The target is a lysozyme inhibitor LprI-like N-terminal domain-containing protein from Oxalobacteraceae: MKSIQLALLPLLCTIATSSQAEILCTTAKNTQEEAQCMATEVSKADKKLGTYLQAAKSRIGKTPDVKLNLDTAQKVWEQYRAAHCGDVYTYWAQGSVRYRQSAQCQLDLTQSRTHDVWQAYLTYADSTPPVLPRP

Our starting design is an 89-residue minibinder: DPEDELKEVVKELVKKNPSGAFFFWMGLFKYIKKNPKGKDVKMSKEEFKKLYEEAFGDDELVEKLYELLQKNGGNLILLLNIILSALPQ

Folding the sequences together gives this model.
Amino acid sequence: MKSIQLALLPLLCTIATSSQAEILCTTAKNTQEEAQCMATEVSKADKKLGTYLQAAKSRIGKTPDVKLNLDTAQKVWEQYRAAHCGDVYTYWAQGSVRYRQSAQCQLDLTQSRTHDVWQAYLTYADSTPPVLPRP
Amino acid sequence: DPEDELKEVVKELVKKNPSGAFFFWMGLFKYIKKNPKGKDVKMSKEEFKKLYEEAFGDDELVEKLYELLQKNGGNLILLLNIILSALPQ
């Protein structure tokens, strides 16, 4: 009795695990240290967003007859971030976890905003490399 | 006592918008950390108003808060600690 072995096609399922949230600031000894560490992570993300926004403004400024309102969009987005992450703070009202959750919310939205700026203004319709790396 | 006046305005801000107070605290912490003067750093009125607006939106308390900060020597570490003490545990 010979078993028929089905030829296994090696489906190289590259599991894209990069979308899972990294747990940050796990070495903090108390709530204050954790909040300071999270504030530093948000600061890095804010700085990166600033870099991408400046590159976008520079590229748009070189495009004749294009007038955009990037500063207005950024201001409205900042208000949205505060409002949404404020609700996250309020939702997690039990103990010190509110600070981690609301700071994580700000970090995630800031990284997402950087990607949106990159996609809208720092790419090309063809295969030309982007002005800045995909964030 | 200008420190007590500052504490009372901060208590009002925390009561009105505790998440905004935390976001403002994070912004102050970031500002202090990036500056070479460290704990002796001062904020301009324009920088302070921008940080305040990002956390709380535009309201009338920003002028009073900045004036009370200046009455306390522009001491950002003092303000940072007052906010932290007023935040919910």

The site is mostly helical. One target stretch runs from Q32 to K47, with small residues such as A35 and A39 between polar ones. Beside it lie A82, C85, G86, S102 and Q106, and the aromatic rings of Y89 and Y99. The binder lays its second helix across this surface, with help from helices 3 and 5 and its tail. Nothing here was tested at the bench: the structures and all changes in binding are computed. We compare each mutant with the incumbent, the best design so far.

We begin with S19Y plus L84Y, and the predicted effect is negative. The binder's S19, in helix 2, sat against target G86 and Y89. Tyrosine spreads toward A82, C85 and S102 and hydrogen-bonds to Q106, but binder F23 loses C85, G86 and S102. In helix 5, Y84 keeps leucine's contact with target Q32 and adds hydrogen bonds to its backbone and to T31.

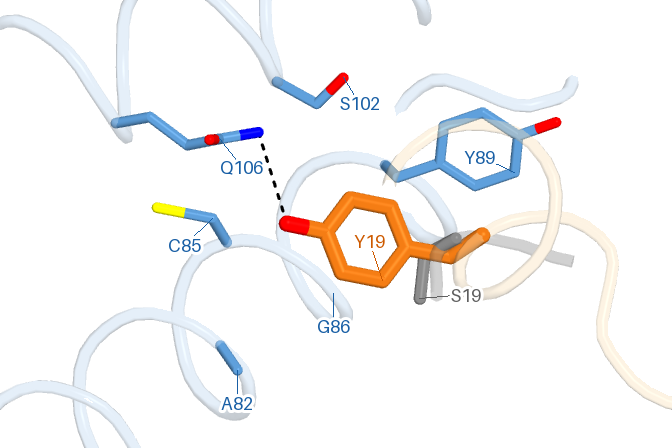
S19Y near target A82, C85, G86, Y89, S102 and Q106, with the old side chain gray, the new one orange and target residues blue. Only one of the repeated predictions is pictured each time, with dashes for its possible hydrogen bonds; the text counts only contacts that most of the models share.

With S19Y alone, computed binding goes down sharply. The tyrosine again reaches target Q106 and again displaces binder F23 from C85 and G86. The large ring probably competes with its own neighbor for space, and L84Y seems to have softened the damage.

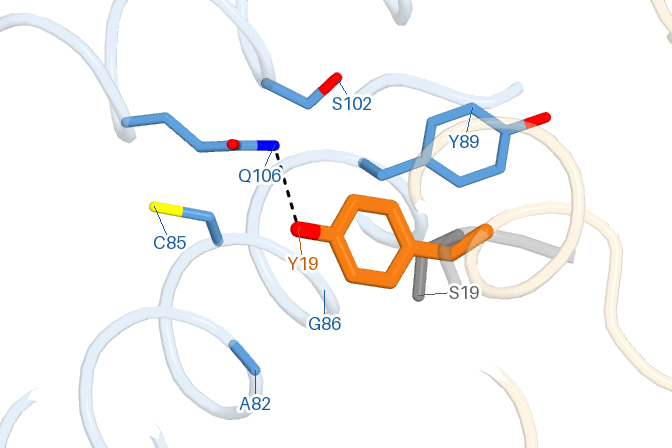
S19Y with target A82, C85, G86, Y89, S102 and Q106.

P18R with F29Y is far inferior by the score. In helix 2, P18 rested on target Y89, and F29 on Q36 and A39. The mutant cannot be placed reliably on the target, so we have no new contacts to read and cannot say which mutation is responsible.

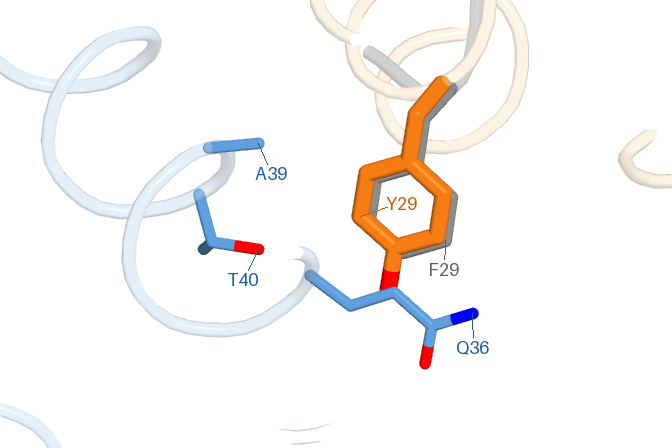
F29Y with target Q36, A39 and T40.

K33M leaves predicted affinity about where it was. This helix 2 lysine only grazed target T40, and methionine finds no lasting partner. There was apparently little to lose.

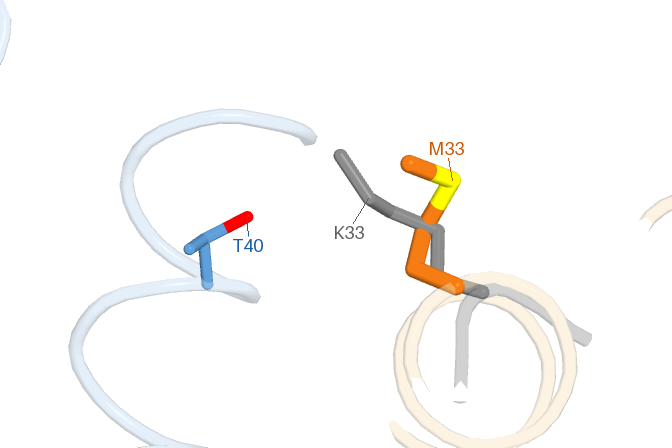
K33M beside target T40.

For F23D, predicted affinity is much lower. The binder's phenylalanine covered target A82, C85, G86, S102 and Q106, whereas aspartate offers just a hydrogen bond to Q106. A short, charged side chain, costly to take out of water, is probably a poor cover for this largely nonpolar patch.

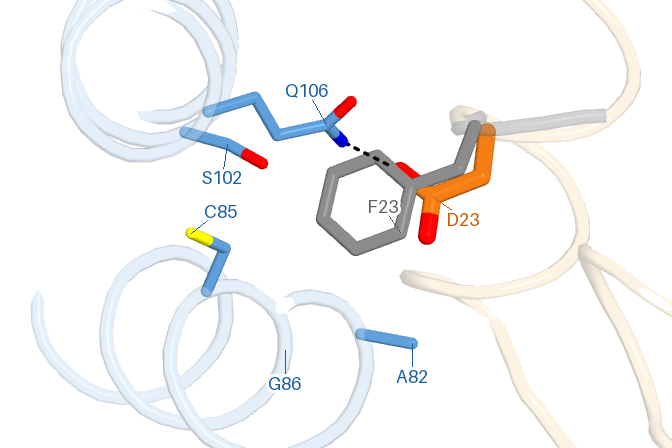
F23D with target A82, C85, G86, S102 and Q106.

At the same position, F23M has a positive predicted effect. Methionine keeps target C85, G86 and Q106 while giving up A82 and S102. Its binder neighbors adjust: F22 trades A35 for S102, W25 reaches A39, and M26 reaches V42. A flexible, greasy chain may let the whole helix settle better. This mutant becomes the incumbent.

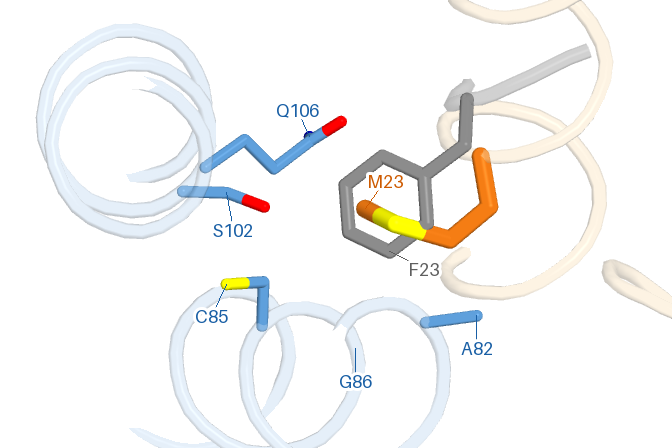
F23M with target A82, C85, G86, S102 and Q106.

Now F22G, and computed binding goes down steeply. The binder's ring lay against target Y89, Y99 and S102, and without it no dependable pose emerges. Glycine removes that aromatic packing and tends to loosen helices, so both effects may contribute.

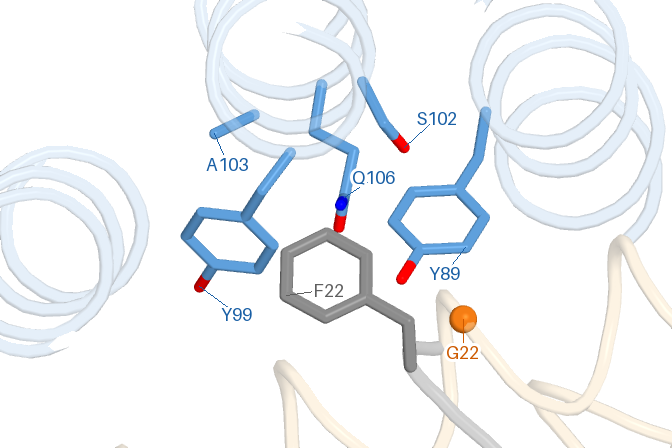
F22G with target Y89, Y99, S102, A103 and Q106.

K33R together with P88L has a strongly negative predicted effect. In the incumbent, K33 touches target S43 and makes a backbone hydrogen bond with K47; arginine turns to T40. In the binder's tail, P88 lay on target R98, with a backbone hydrogen bond to Y99. Leucine moves to T31, Q32 and Y99, while binder L87 takes over the hydrogen bond and loses its own packing on Y99. Proline's rigidity may have kept the tail in place, though this pair cannot establish that.

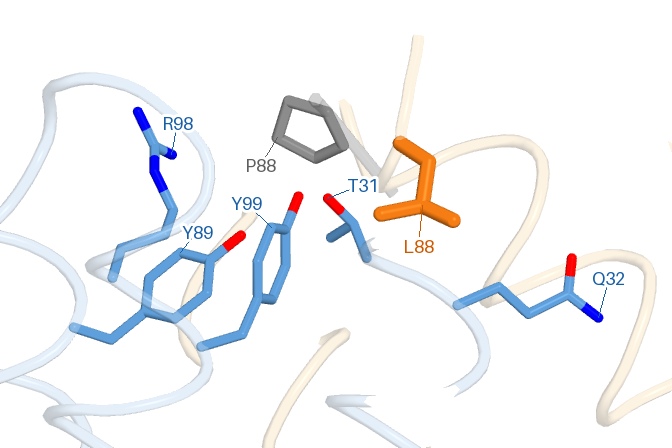
P88L with target T31, Q32, Y89, R98 and Y99.

Pairing K33Q with K34D makes predicted affinity much lower. Q33 leaves target S43 and K47 to hydrogen-bond with T40. Next along the helix, K34 only brushed target K47, and aspartate now forms a salt bridge with it and a hydrogen bond to S43. Yet binder M23 loses G86, W25 loses A39, and M26 loses Q106. The polar gains may come at the expense of central packing.

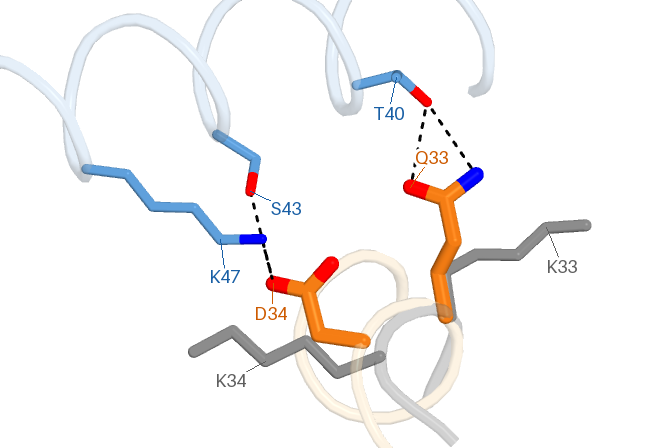
K33Q and K34D with target T40, S43 and K47, the old binder overlaid on the new pose.

K33E is level with the incumbent by the score. Glutamate keeps lysine's contact with target S43 and its backbone hydrogen bond with K47, so charge seems to matter little here.

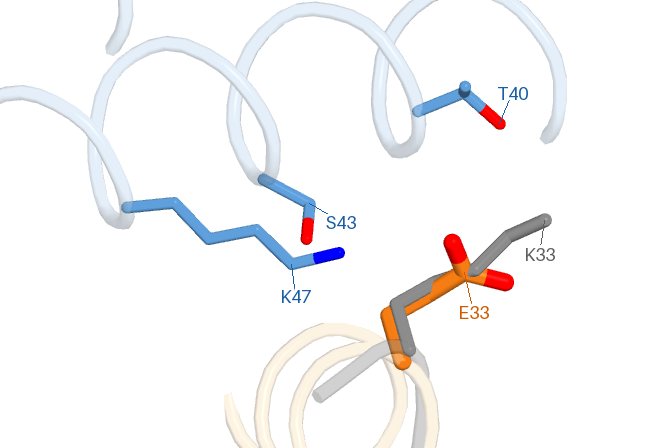
K33E with target T40, S43 and K47.

With K30S, computed binding goes up. This helix 2 lysine formed a salt bridge with target D46, but also sat near the positive R81. Serine stays on S43 and hydrogen-bonds to D46, and binder K34 settles against D46 and K47. Relief from repulsion may outweigh the lost salt bridge. The new incumbent carries F23M and K30S.

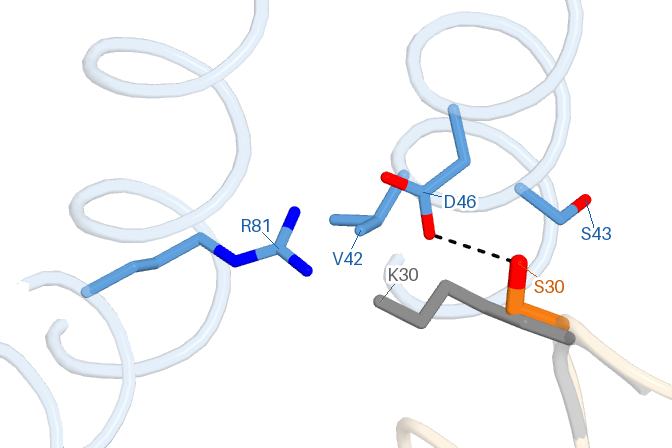
K30S with target V42, S43, D46 and R81.

S30D plus L84R is markedly inferior by the score. D30 hydrogen-bonds to target S43 instead of D46, whose negative charge plausibly repels it. R84 hydrogen-bonds to target Q32 but gives up leucine's packing on Q36. Meanwhile binder M23 comes off C85 and G86, and W25 off A39. Either mutation could be behind that shift.

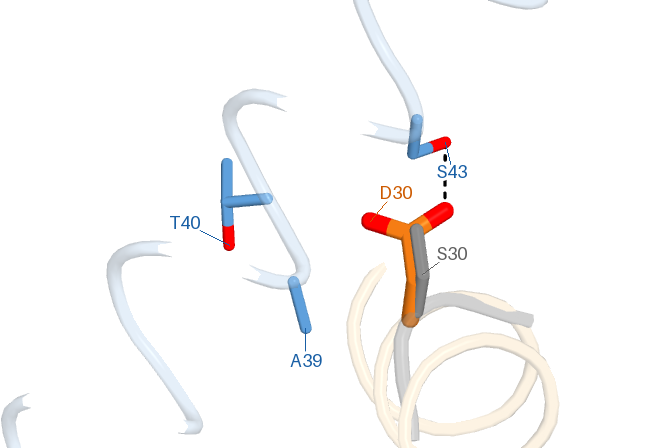
S30D with target A39, T40 and S43, the old binder overlaid on the new pose.

For K34N with E54I, predicted affinity is higher. Asparagine leaves target D46, stays against K47 without lysine's positive charge, and hydrogen-bonds to the backbone of S43. In helix 3, E54 sat close to the equally negative target E78, and isoleucine now packs against that residue. Both mutations plausibly ease repulsion, but we cannot divide the credit. Both join the incumbent, although binder P18 loses touch with Y89.

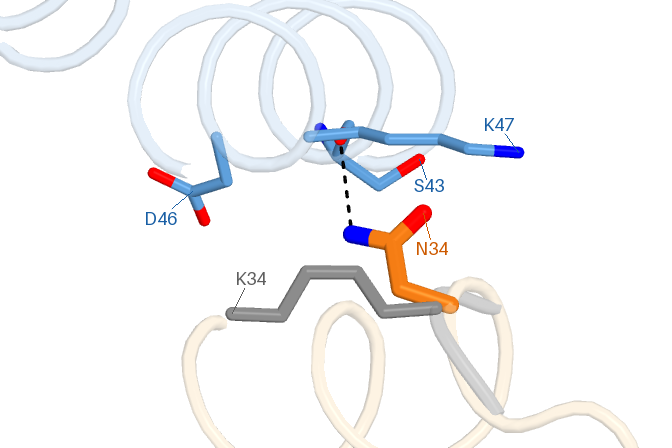
K34N with target S43, D46 and K47.

L84F has an essentially neutral predicted effect. Leucine touched target Q32 and Q36, while phenylalanine spreads over T31, Q32, A35 and Y99. Elsewhere, binder K50 loses its salt bridge with E78, which may offset the broader packing.

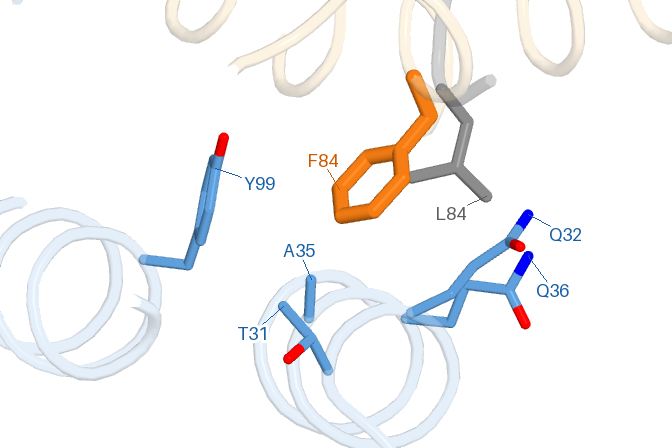
L84F with target T31, Q32, A35, Q36 and Y99.

Combine F22L with L84M, and computed binding goes down a long way. L22 retains target Y89 and Y99 but loses S102, and M84 retains Q32 but loses Q36. Once more, binder M23 leaves C85 and G86, and W25 leaves A39. Given the glycine result, we may suspect the missing ring at 22, though F22L is not tested alone.

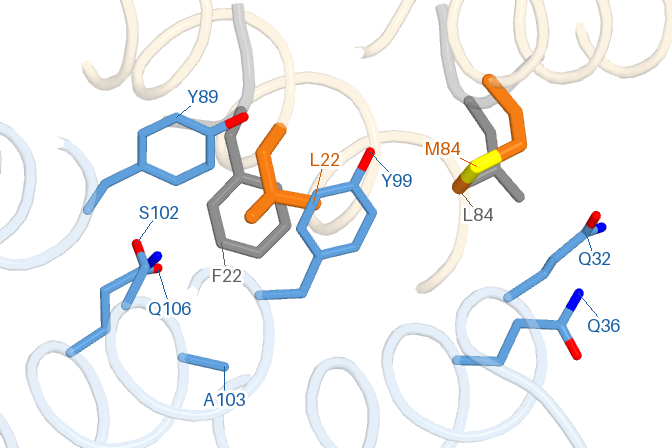
F22L and L84M with target Q32, Q36, Y89, Y99, S102, A103 and Q106.

K33R by itself makes no real difference to predicted affinity. Arginine keeps target S43 and adds T40 and K44, but K44's like charge may cancel any gain. This points toward P88L as the trouble in the earlier pair, although the incumbent has changed since then.

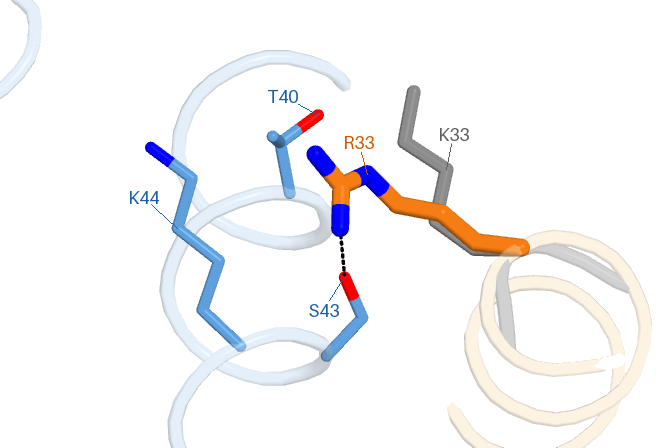
K33R with target T40, S43 and K44.

The best design overall carries F23M, K30S, K34N and E54I. It is far superior to the start by the score, and its interface is modelled with confidence: DPEDELKEVVKELVKKNPSGAFMFWMGLFSYIKNNPKGKDVKMSKEEFKKLYEIAFGDDELVEKLYELLQKNGGNLILLLNIILSALPQ

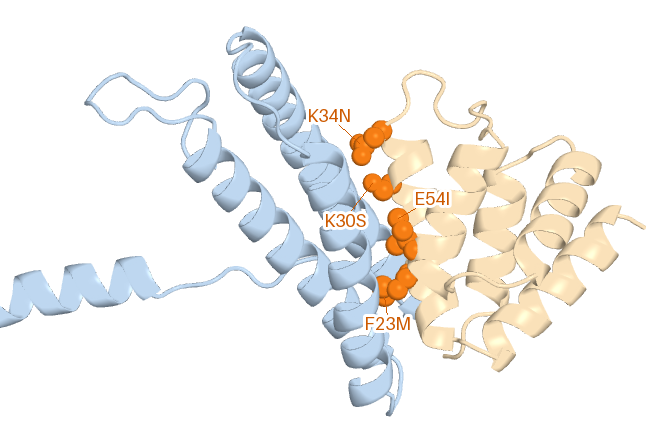
The final complex, target pale blue and binder pale orange, with side chains that differ from the start as orange spheres.

So what does this target want? The predictions favor a hydrophobic face on binder helix 2: an aromatic F22 against target Y89 and Y99, a flexible M23 over C85 and G86, and W25, M26 and F29 around A39. They favor a small residue at binder position 19, and keeping L87 and P88 by target Y99 and R98. Position 84 accepts leucine or phenylalanine, and position 33 tolerates varied side chains.

Toward the charged rim, the predictions favor uncharged binder residues: serine at 30 by target D46 and, as a pair, asparagine at 34 by K47 and isoleucine at 54 by E78. They argue against tyrosine at 19, glycine at 22 and aspartate at 23, and against adding polar bonds at the price of the central packing.